Target, the ribosomal silencing factor RsfS: MDSQKVIELAAKAADDLKAIDIQIIQIDKVSSIADWILITEGLSDVQVRSIINSIEDRLNKKANIIPLRKEGVNEGKWALLDYGDIIINVFQPNERKFYELESFWSNGTLYKYSN

Starting design, a 94-residue minibinder: SEEIDLEAVEEAEDDDTFFALQRKVLLIILKRINKGEMSKEELEKHIKKIKKLIKKRRKKSPHHPWIHMFELEVKFLIEQFKKVQKELEAAKNN

Structure prediction before any mutation:
């Protein structure tokens, strides 16, 4: 399954759990690190963990993939899933604002997810 | 002009301060790379120090997601530098 279809599945899974301001940055034309970075927000540690679980389940069932690296899920302030071609970041609001991940990747193409 | 202050990053007492200052340094480096205002020697010096500081902070916070993301961002800075240098060389030859 190509990485564009995988990032769309991930965004839909996040949206199903009411993730806020889902942003997708395409970086495959500017970097070899990954094709896509997803950035979104959950209002609590419980919601952040739920969003991560939804993404993992959807990508496992529909794309038959598991993450290469998984960090920060237990604390639920900033959770990261690295699938190689796709990197998922789910923040609480304060951590999203503090880290400003979107501004670093401004050379990529930014898409705002809407259902 | 904006200054790269890796000494302030090294002196950061807590993780939030470290993250904020390190992020600022990476953004300044990226901006200078994109403007063609970064030499290879300068970049190598900065990257070496940044990697050392990340390694030191990892001992305190070994599984924090910012460590993984900074490592990826350092790789991107190197790639971006090479791309800009190729573009500058091509422009001189044409």
């Amino acid at each position: 399954m190509d990485s564009q279809k995988v990032i769309e599945l991930a965004a839909k899974a996040a949206d199903d759990l009411k993730a806020i301001d889902i942003q997708i940055i395409q970086i495959d034309k500017v970097s070899s690190i990954a094709d896509w970075i997803l950035i979104t927000e959950g209002l609590s540690d419980v919601q952040v963990r739920s969003i991560i679980n939804s993404i993992e389940d959807r990508l496992n069932k529909k794309a038959n993939i598991i993450p290469l690296r998984k960090e920060g899920v237990n604390e639920g302030k900033w959770a990261l899933l690295d699938y190689g071609d796709i990197i998922i970041n789910v923040f609480q609001p304060n951590e999203r604002k503090f880290y400003e991940l979107e501004s670093f990747w401004s050379n990529g193409t930014l898409y705002k997810y809407s259902n | 002009s904006e200054e790269i202050d890796l000494e302030a990053v090294e002196e950061a007492e807590d993780d939030d301060t470290f993250f904020a200052l390190q992020r600022k340094v990476l953004l300044i480096i990226l901006k200078r790379i994109n403007k063609g205002e970064m030499s290879k020697e300068e970049l190598e010096k900065h990257i070496k120090k940044i990697k050392k500081l990340i390694k030191k902070r990892r001992k305190k916070s070994p599984h924090h997601p910012w460590i993984h993301m900074f490592e990826l961002e350092v790789k991107f800075l190197i790639e971006q530098f090479k791309k800009v240098q190729k573009e500058l060389e091509a422009a001189k030859n044409n």

The site on RsfS combines strand residues Trp78 and Leu80 with helical Phe98, Tyr99, Leu101 and Phe104 and the loop residue Trp105. Its polar parts include Arg69, Glu71, Asp82 and a loop carrying Ser31 and Ser32. The starting binder met this surface with helices 2 and 4. All structures and outcomes here were computed, with none measured experimentally.

The first candidate was W66M, at a helix 4 tryptophan that rested against target Trp78 and Tyr99. This variant was predicted to engage the target more strongly than the starting design did, and it was carried forward. Methionine kept the same partners, so the contacts don't explain the gain, though its flexible chain may have fitted the rings more comfortably.

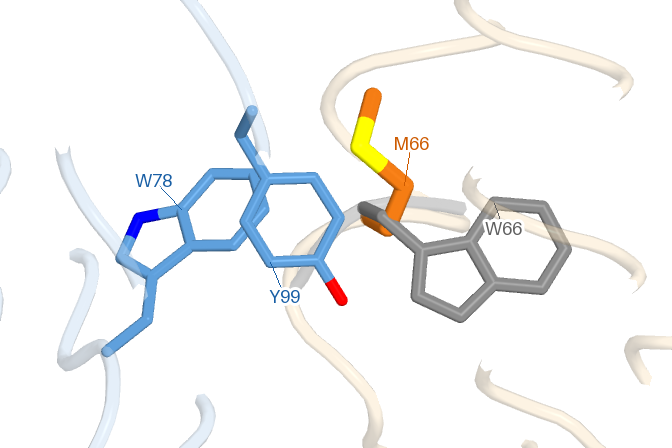
W66M beside target Trp78 and Tyr99, with the old side chain gray, the new one orange and target residues blue. Only one of the repeated predictions is pictured each time, with dashes for its possible hydrogen bonds; the discussion ignores those that don't recur across predictions.

Next came H63N/E79S. The binder's loop residue His63 grazed target Glu71 and Gly72, while Glu79 on helix 4 hydrogen-bonded to target Ser31 and Ser32. The computed verdict for binding was impairment, and the pair was dropped. Asn63 stayed marginal, and Ser79 only brushed the target loop. Serine was probably too short to maintain the hydrogen bonds, although its effect wasn't isolated.

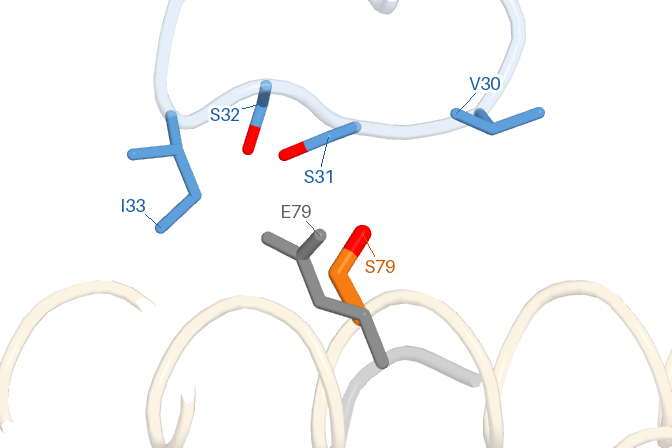
E79S beside target Val30, Ser31, Ser32 and Ile33.

In L27K/M66F/E73F/Q80E, the helix 2 leucine had touched target Ser103 and Phe104. On helix 4, Met66 had met target Trp78 and Tyr99, Glu73 lay against Phe104 and Trp105, and Gln80 grazed Asn107. Taken together, the mutations appeared binding-neutral in the model and weren't kept. Lys27 hydrogen-bonded to target Ser103 and Phe73 retained its aromatic partners, but Phe66 lost target Tyr99. Gains and losses may have cancelled.

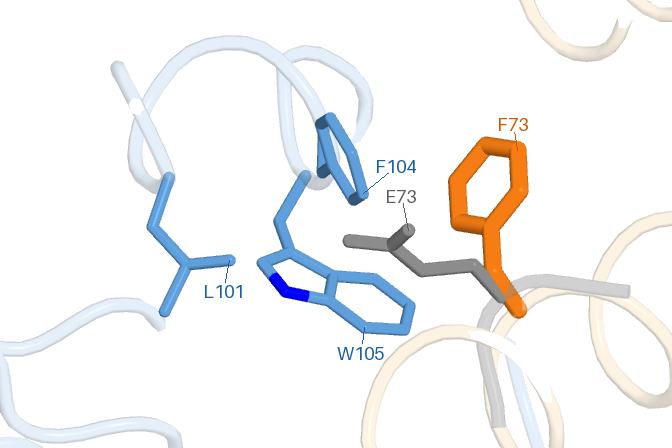
E73F beside target Leu101, Phe104 and Trp105.

H63E/P65V changed the peripheral histidine and a helix 4 proline that nestled against target Glu71, Gly72, Trp78 and Leu80. The prediction flagged a large possible affinity loss, so the candidate was discarded. Val65 lost target Gly72, and Glu63 put an acid near the target's Glu71. Losing proline's compact, rigid ring at the start of the helix is a plausible cause, as is charge repulsion.

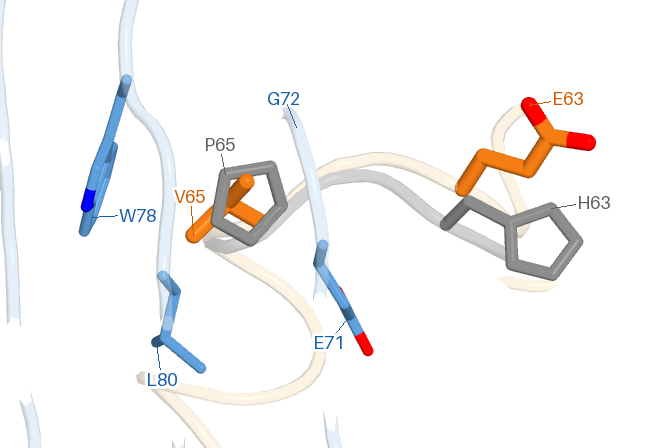
P65V and H63E with target Glu71, Gly72, Trp78 and Leu80.

E79D shortened the acid that hydrogen-bonded to target Ser31 and Ser32. The modelled interface became neither stronger nor weaker, and glutamate stayed. Aspartate made the same bonds, including the one to the target's Ser32 backbone, suggesting that this loop accepts a carboxylate on either length of side chain.

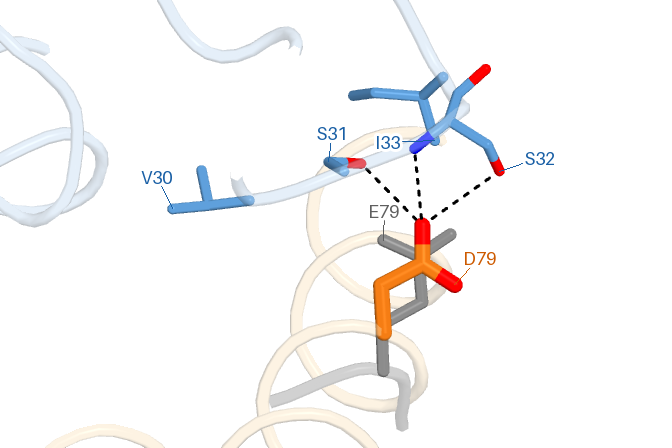
E79D with target Val30, Ser31, Ser32 and Ile33.

P62I/M66L/F76I/E79S replaced a loop proline that grazed target Glu71, the methionine on Trp78 and Tyr99, a helix 4 phenylalanine on Ser31, Phe104 and Trp105, and the serine-binding acid. Versus the best design so far, this was predicted to be a much weaker binder and was rejected. Ile62 made no lasting contact and Leu66 kept its partners. Ile76 reached target Ile33 but lost Phe104, and Ser79 again gave up the hydrogen bonds. Removing the ring and the acid together probably loosened this end of the helix.

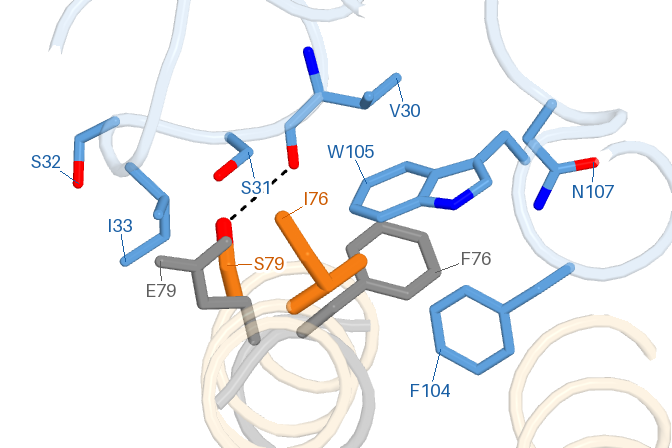
F76I and E79S with target Val30 through Ile33, Phe104, Trp105 and Asn107.

L30F/M66H/M69V/L77F changed the leucines that met target Phe104 from helices 2 and 4, along with binder Met66 and Met69, which shared target Trp78 and touched Tyr99 and Leu101 respectively. The variant engaged the target far less strongly in the prediction and was set aside. Both phenylalanines still reached target Phe104, but His66 lost Tyr99 and Val69 lost Leu101. Thinner coverage of the hydrophobic centre is the likely explanation.

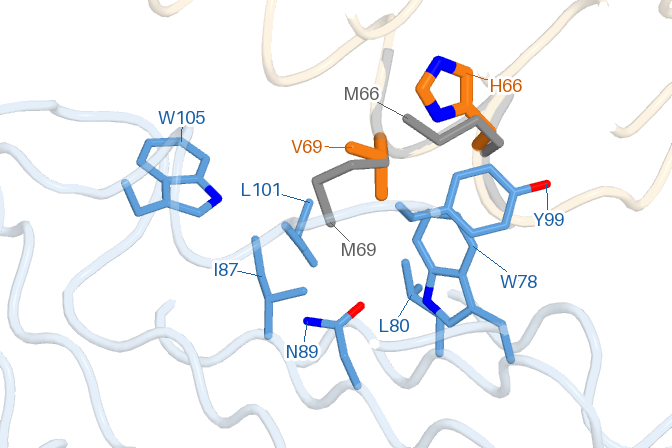
M69V and M66H with target residues including Trp78, Tyr99 and Leu101.

P65T/E79K altered the proline lying over target Gly72 and Trp78 and the acid bonded to the target's serines. The predicted verdict was severe impairment, and neither mutation was kept. Thr65 hydrogen-bonded to the target's Trp78 backbone but lost Gly72, while Lys79 traded the serines for salt bridges with target Asp28 and Asp35. These new polar contacts apparently could not repay what was lost.

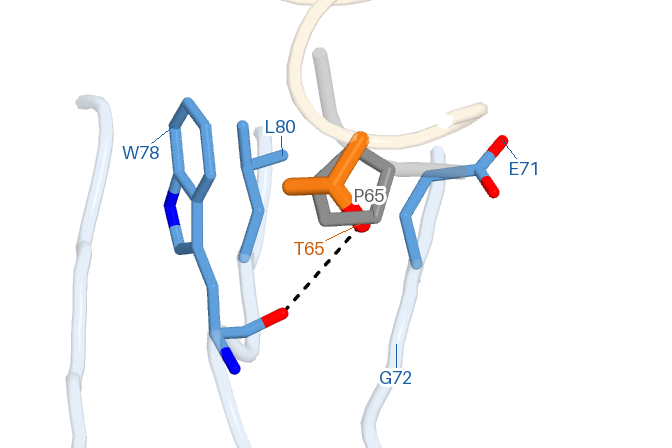
P65T beside target Glu71, Gly72, Trp78 and Leu80.

In R23F/M69W, the helix 2 arginine had hydrogen-bonded to the backbone of target Tyr99, and the methionine had touched Trp78 and Leu101. As a pair, the mutations appeared to disfavor binding in the model and were dropped. Phe23 leaned on target Phe104, and Trp69 added target Ile37, Leu80, Ile87 and Trp105. Touching more residues need not mean fitting better: the indole may have crowded the interface, or the lost hydrogen bond may have outweighed it.

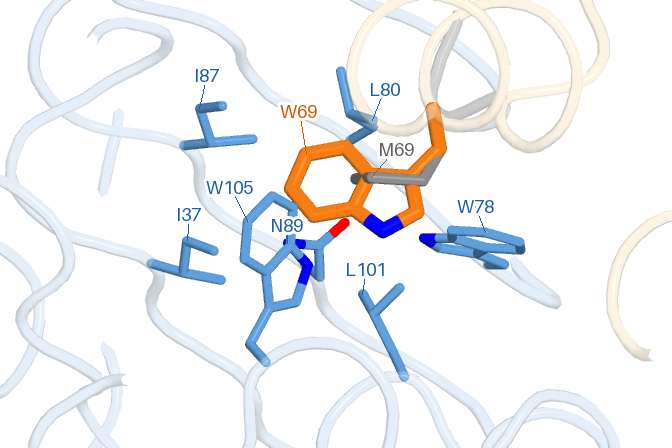
M69W with target residues including Ile37, Trp78, Leu80, Ile87, Leu101 and Trp105.

F76Y added a hydroxyl to the ring resting on target Ser31, Phe104 and Trp105. The calculation flagged it as possibly making no difference to affinity, so phenylalanine stayed. Tyrosine kept those partners, touched target Val30 and hydrogen-bonded to Asn107. The new bond may only have repaid the cost of taking the hydroxyl out of water.

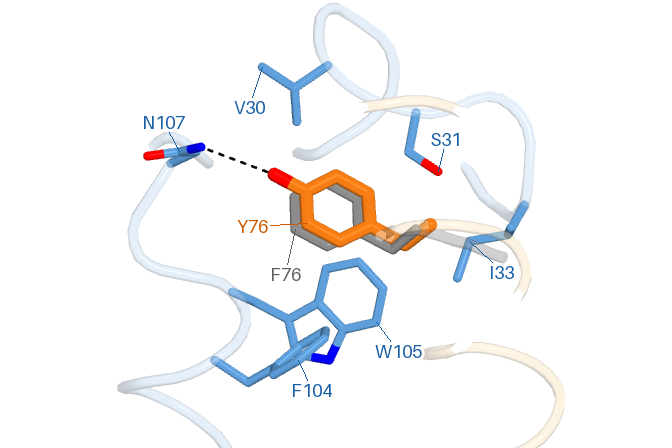
F76Y with target Val30, Ser31, Ile33, Phe104, Trp105 and Asn107.

E73M/Q80I replaced the glutamate against target Phe104 and Trp105 and the glutamine that skimmed Asn107. The predicted interface became stronger, and both mutations joined W66M in the best design so far. Met73 kept the aromatic partners, while Ile80 settled against target Val30 and Asn107. Removing a charge from a greasy patch and adding nonpolar contact nearby both make chemical sense, but neither mutation can be credited alone.

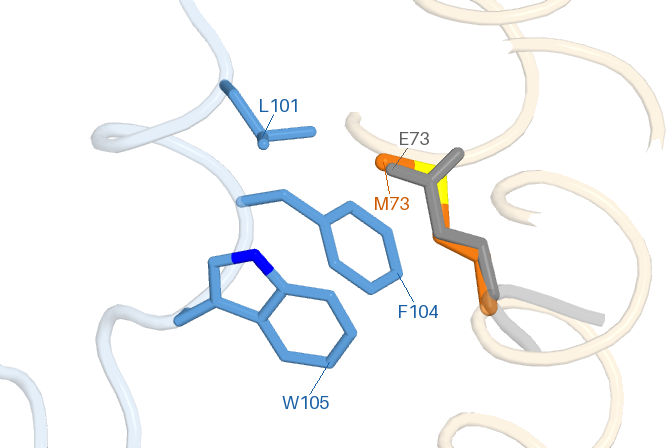
E73M beside target Leu101, Phe104 and Trp105.

S61V/F76Y/E79D/K83L followed. The binder's loop residue Ser61 had no stable contact, Phe76 lay between the target's Ser31 loop and Phe104, Trp105 and Asn107, Glu79 held the serines, and Lys83 on helix 4 touched target Val30. Versus the best design so far, this was expected to be the stronger binder, and all four were carried forward. Val61 stayed off the target, Tyr76 hydrogen-bonded to target Asn107 and its backbone, Asp79 kept the serines, and Leu83 covered target Val30. F76Y and E79D had each been neutral earlier, so the gain may reflect leucine's better match to valine, an indirect effect of Val61, or the combination.

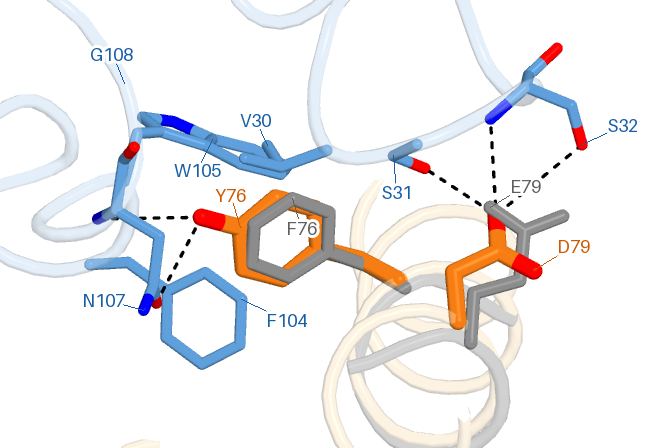
F76Y and E79D with target residues including Ser31, Ser32, Phe104, Trp105 and Asn107.

P65K/K75R/L77V/L83F ran along helix 4, changing the proline on the target's Gly72 patch and residues touching target Ile33, Phe104 and Val30 respectively. The variant was computed to engage the target far less strongly and was discarded. Arg75 and Phe83 kept their partners, but Lys65 lost target Gly72 and Leu80, and Val77 scarcely reached Phe104. Binder His64 also let go of target Trp78 and Tyr99, suggesting that replacing the proline disturbed the preceding loop.

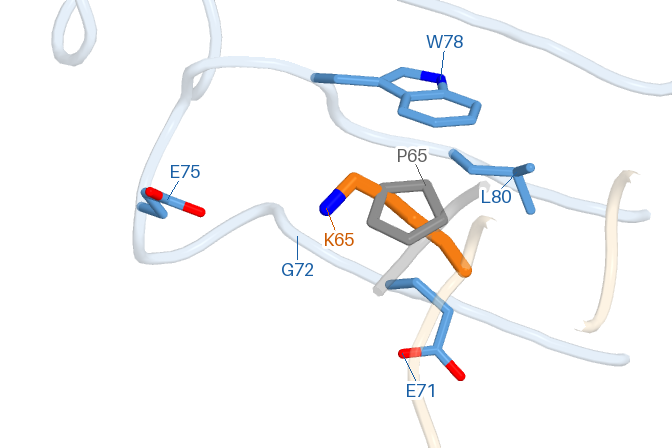
P65K with target Glu71, Gly72, Glu75, Trp78 and Leu80.

D16W replaced a helix 2 aspartate lying against target Phe98. The computed verdict for binding was no change, and aspartate stayed. Tryptophan reached target Tyr99 as well as Phe98, but binder His64 no longer packed against that tyrosine, so one contact may simply have replaced another.

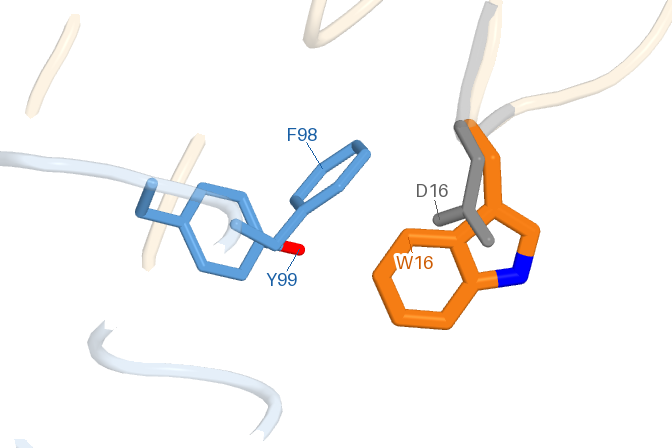
D16W beside target Phe98 and Tyr99.

Then came R23Q/H63S/Y76F/I80Q. Binder Arg23 by now bonded to the backbone of target Tyr99 and Glu100, salt-bridged Glu100 and hydrogen-bonded to Ser103. Binder His63 remained peripheral, Tyr76 bonded to target Asn107, and Ile80 touched target Val30 and Asn107. Together, the mutations appeared to disfavor predicted binding and weren't adopted. Gln23 kept only the bond to target Tyr99, Phe76 lost the bonds to Asn107, and Ser63 and Gln80 made glancing contacts. The cost was plausibly shared between both helices.

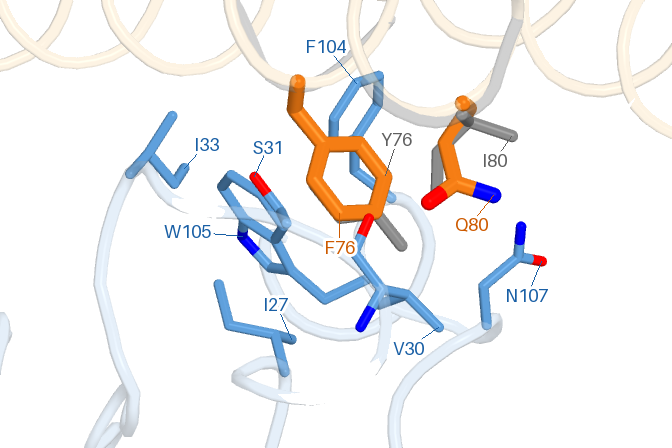
Y76F and I80Q with target residues including Val30, Phe104, Trp105 and Asn107.

L27E/P62W/P65F/L77I changed the leucines on target Phe104, the loop proline now grazing target Arg69, and the helical proline over Gly72. The model flagged a large possible affinity loss, and the set was rejected. Ile77 still met target Phe104, but Glu27 hardly did, Trp62 found no steady partner, and Phe65 retained only target Glu71. Every replacement of binder Pro65 had lost target Gly72 and accompanied a large predicted drop, which implicates the proline even though it was never changed alone.

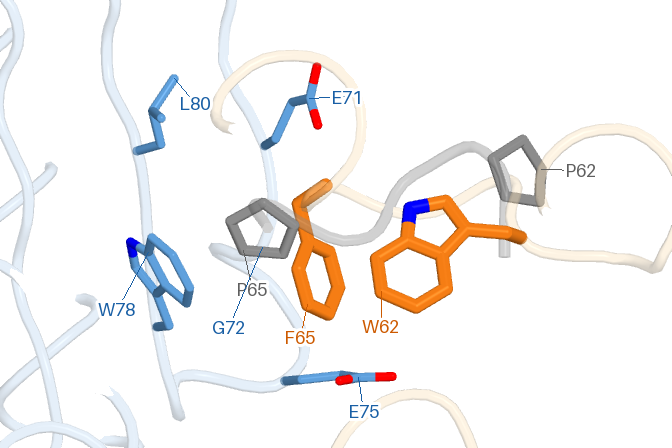
P65F and P62W with target Glu71, Gly72, Glu75, Trp78 and Leu80.

D16E/R23A/L26M/I80W altered the aspartate on target Phe98, the arginine bonded around Glu100, a helix 2 leucine skimming Phe104, and the isoleucine on Val30 and Asn107. The modelled interface became weaker, so nothing was kept. Met26 and Trp80 had much the same contacts as their predecessors, but Glu16 only brushed target Phe98 and Ala23 lost hold altogether. The missing arginine network is the likeliest cause, consistent with the other candidates that replaced it.

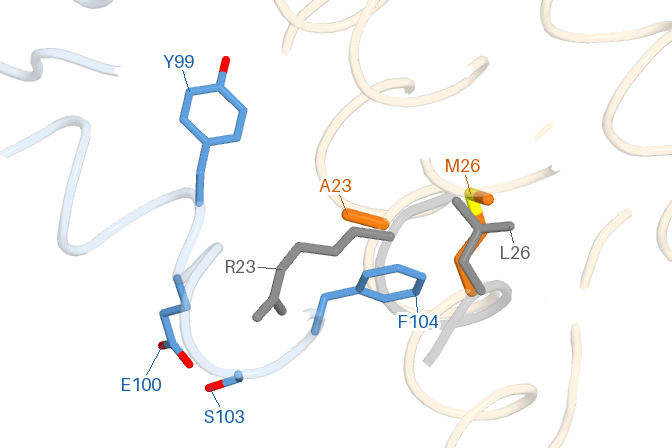
R23A and L26M with target Tyr99, Glu100, Ser103 and Phe104.

E71V removed the binder's own Glu71, on helix 4, which formed a salt bridge with target Arg69. Versus the best design so far, it was predicted to be an equally good binder and wasn't adopted. Valine made no lasting contact, so the bridge probably contributed little, as is common for ion pairs that compete with water.

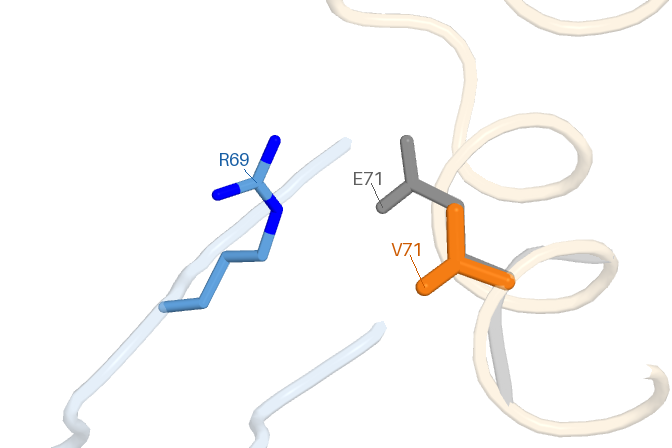
E71V beside target Arg69.

D16L put leucine in place of the aspartate against target Phe98. The variant was predicted to engage the target about as strongly as the best design so far, and aspartate remained. Leucine touched the same ring. As with tryptophan, extra hydrophobicity here seemed to buy little.

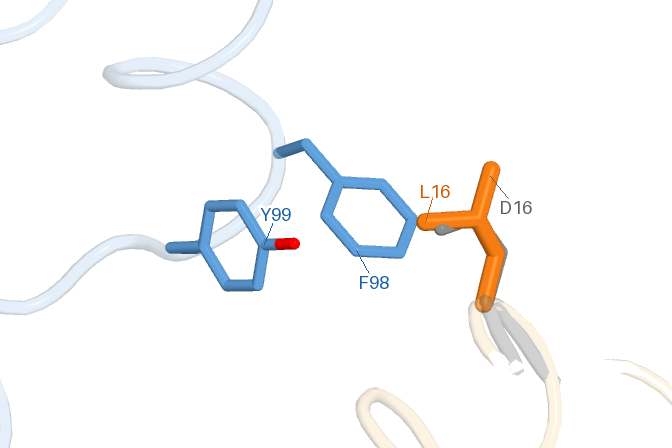
D16L beside target Phe98 and Tyr99.

The best design overall carried S61V/W66M/E73M/F76Y/E79D/Q80I/K83L. It was predicted to bind far better than the start, with a confidently modelled interface.

Final sequence: SEEIDLEAVEEAEDDDTFFALQRKVLLIILKRINKGEMSKEELEKHIKKIKKLIKKRRKKVPHHPMIHMFELMVKYLIDIFKLVQKELEAAKNN

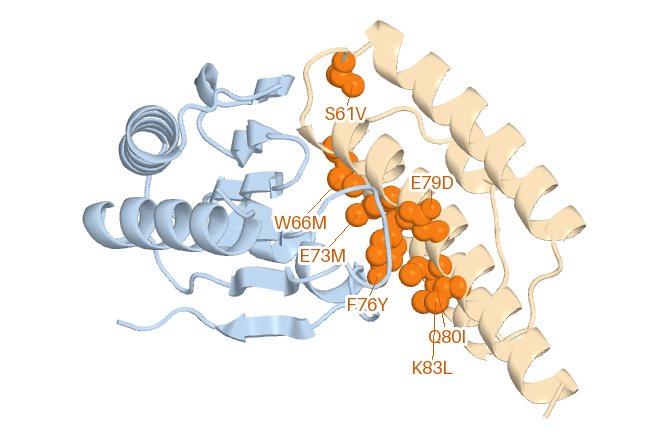
The final complex, with the target pale blue, the binder pale orange and side chains that differ from the start as orange spheres.

For RsfS, the predictions favor a largely nonpolar face on binder helix 4. That means proline at 65 against target Gly72 and Trp78, and flexible methionines at 66, 69 and 73 across target Trp78, Tyr99, Leu101, Phe104 and Trp105. Further along, they favor an aromatic ring at 76, leucine at 77 against target Phe104, and aliphatic residues at 80 and 83 over target Val30. The preferred polar anchors are an acid of either length at binder position 79 for target Ser31 and Ser32, and arginine at 23 for target Tyr99, Glu100 and Ser103.

The predictions argue against replacing binder Pro65 or Arg23, putting valine or tryptophan at 69, or giving up the acid at 79, while the single changes at binder positions 16 and 71 made little difference. Only W66M improved predicted binding on its own, so most of these preferences are inferences from mutations made together.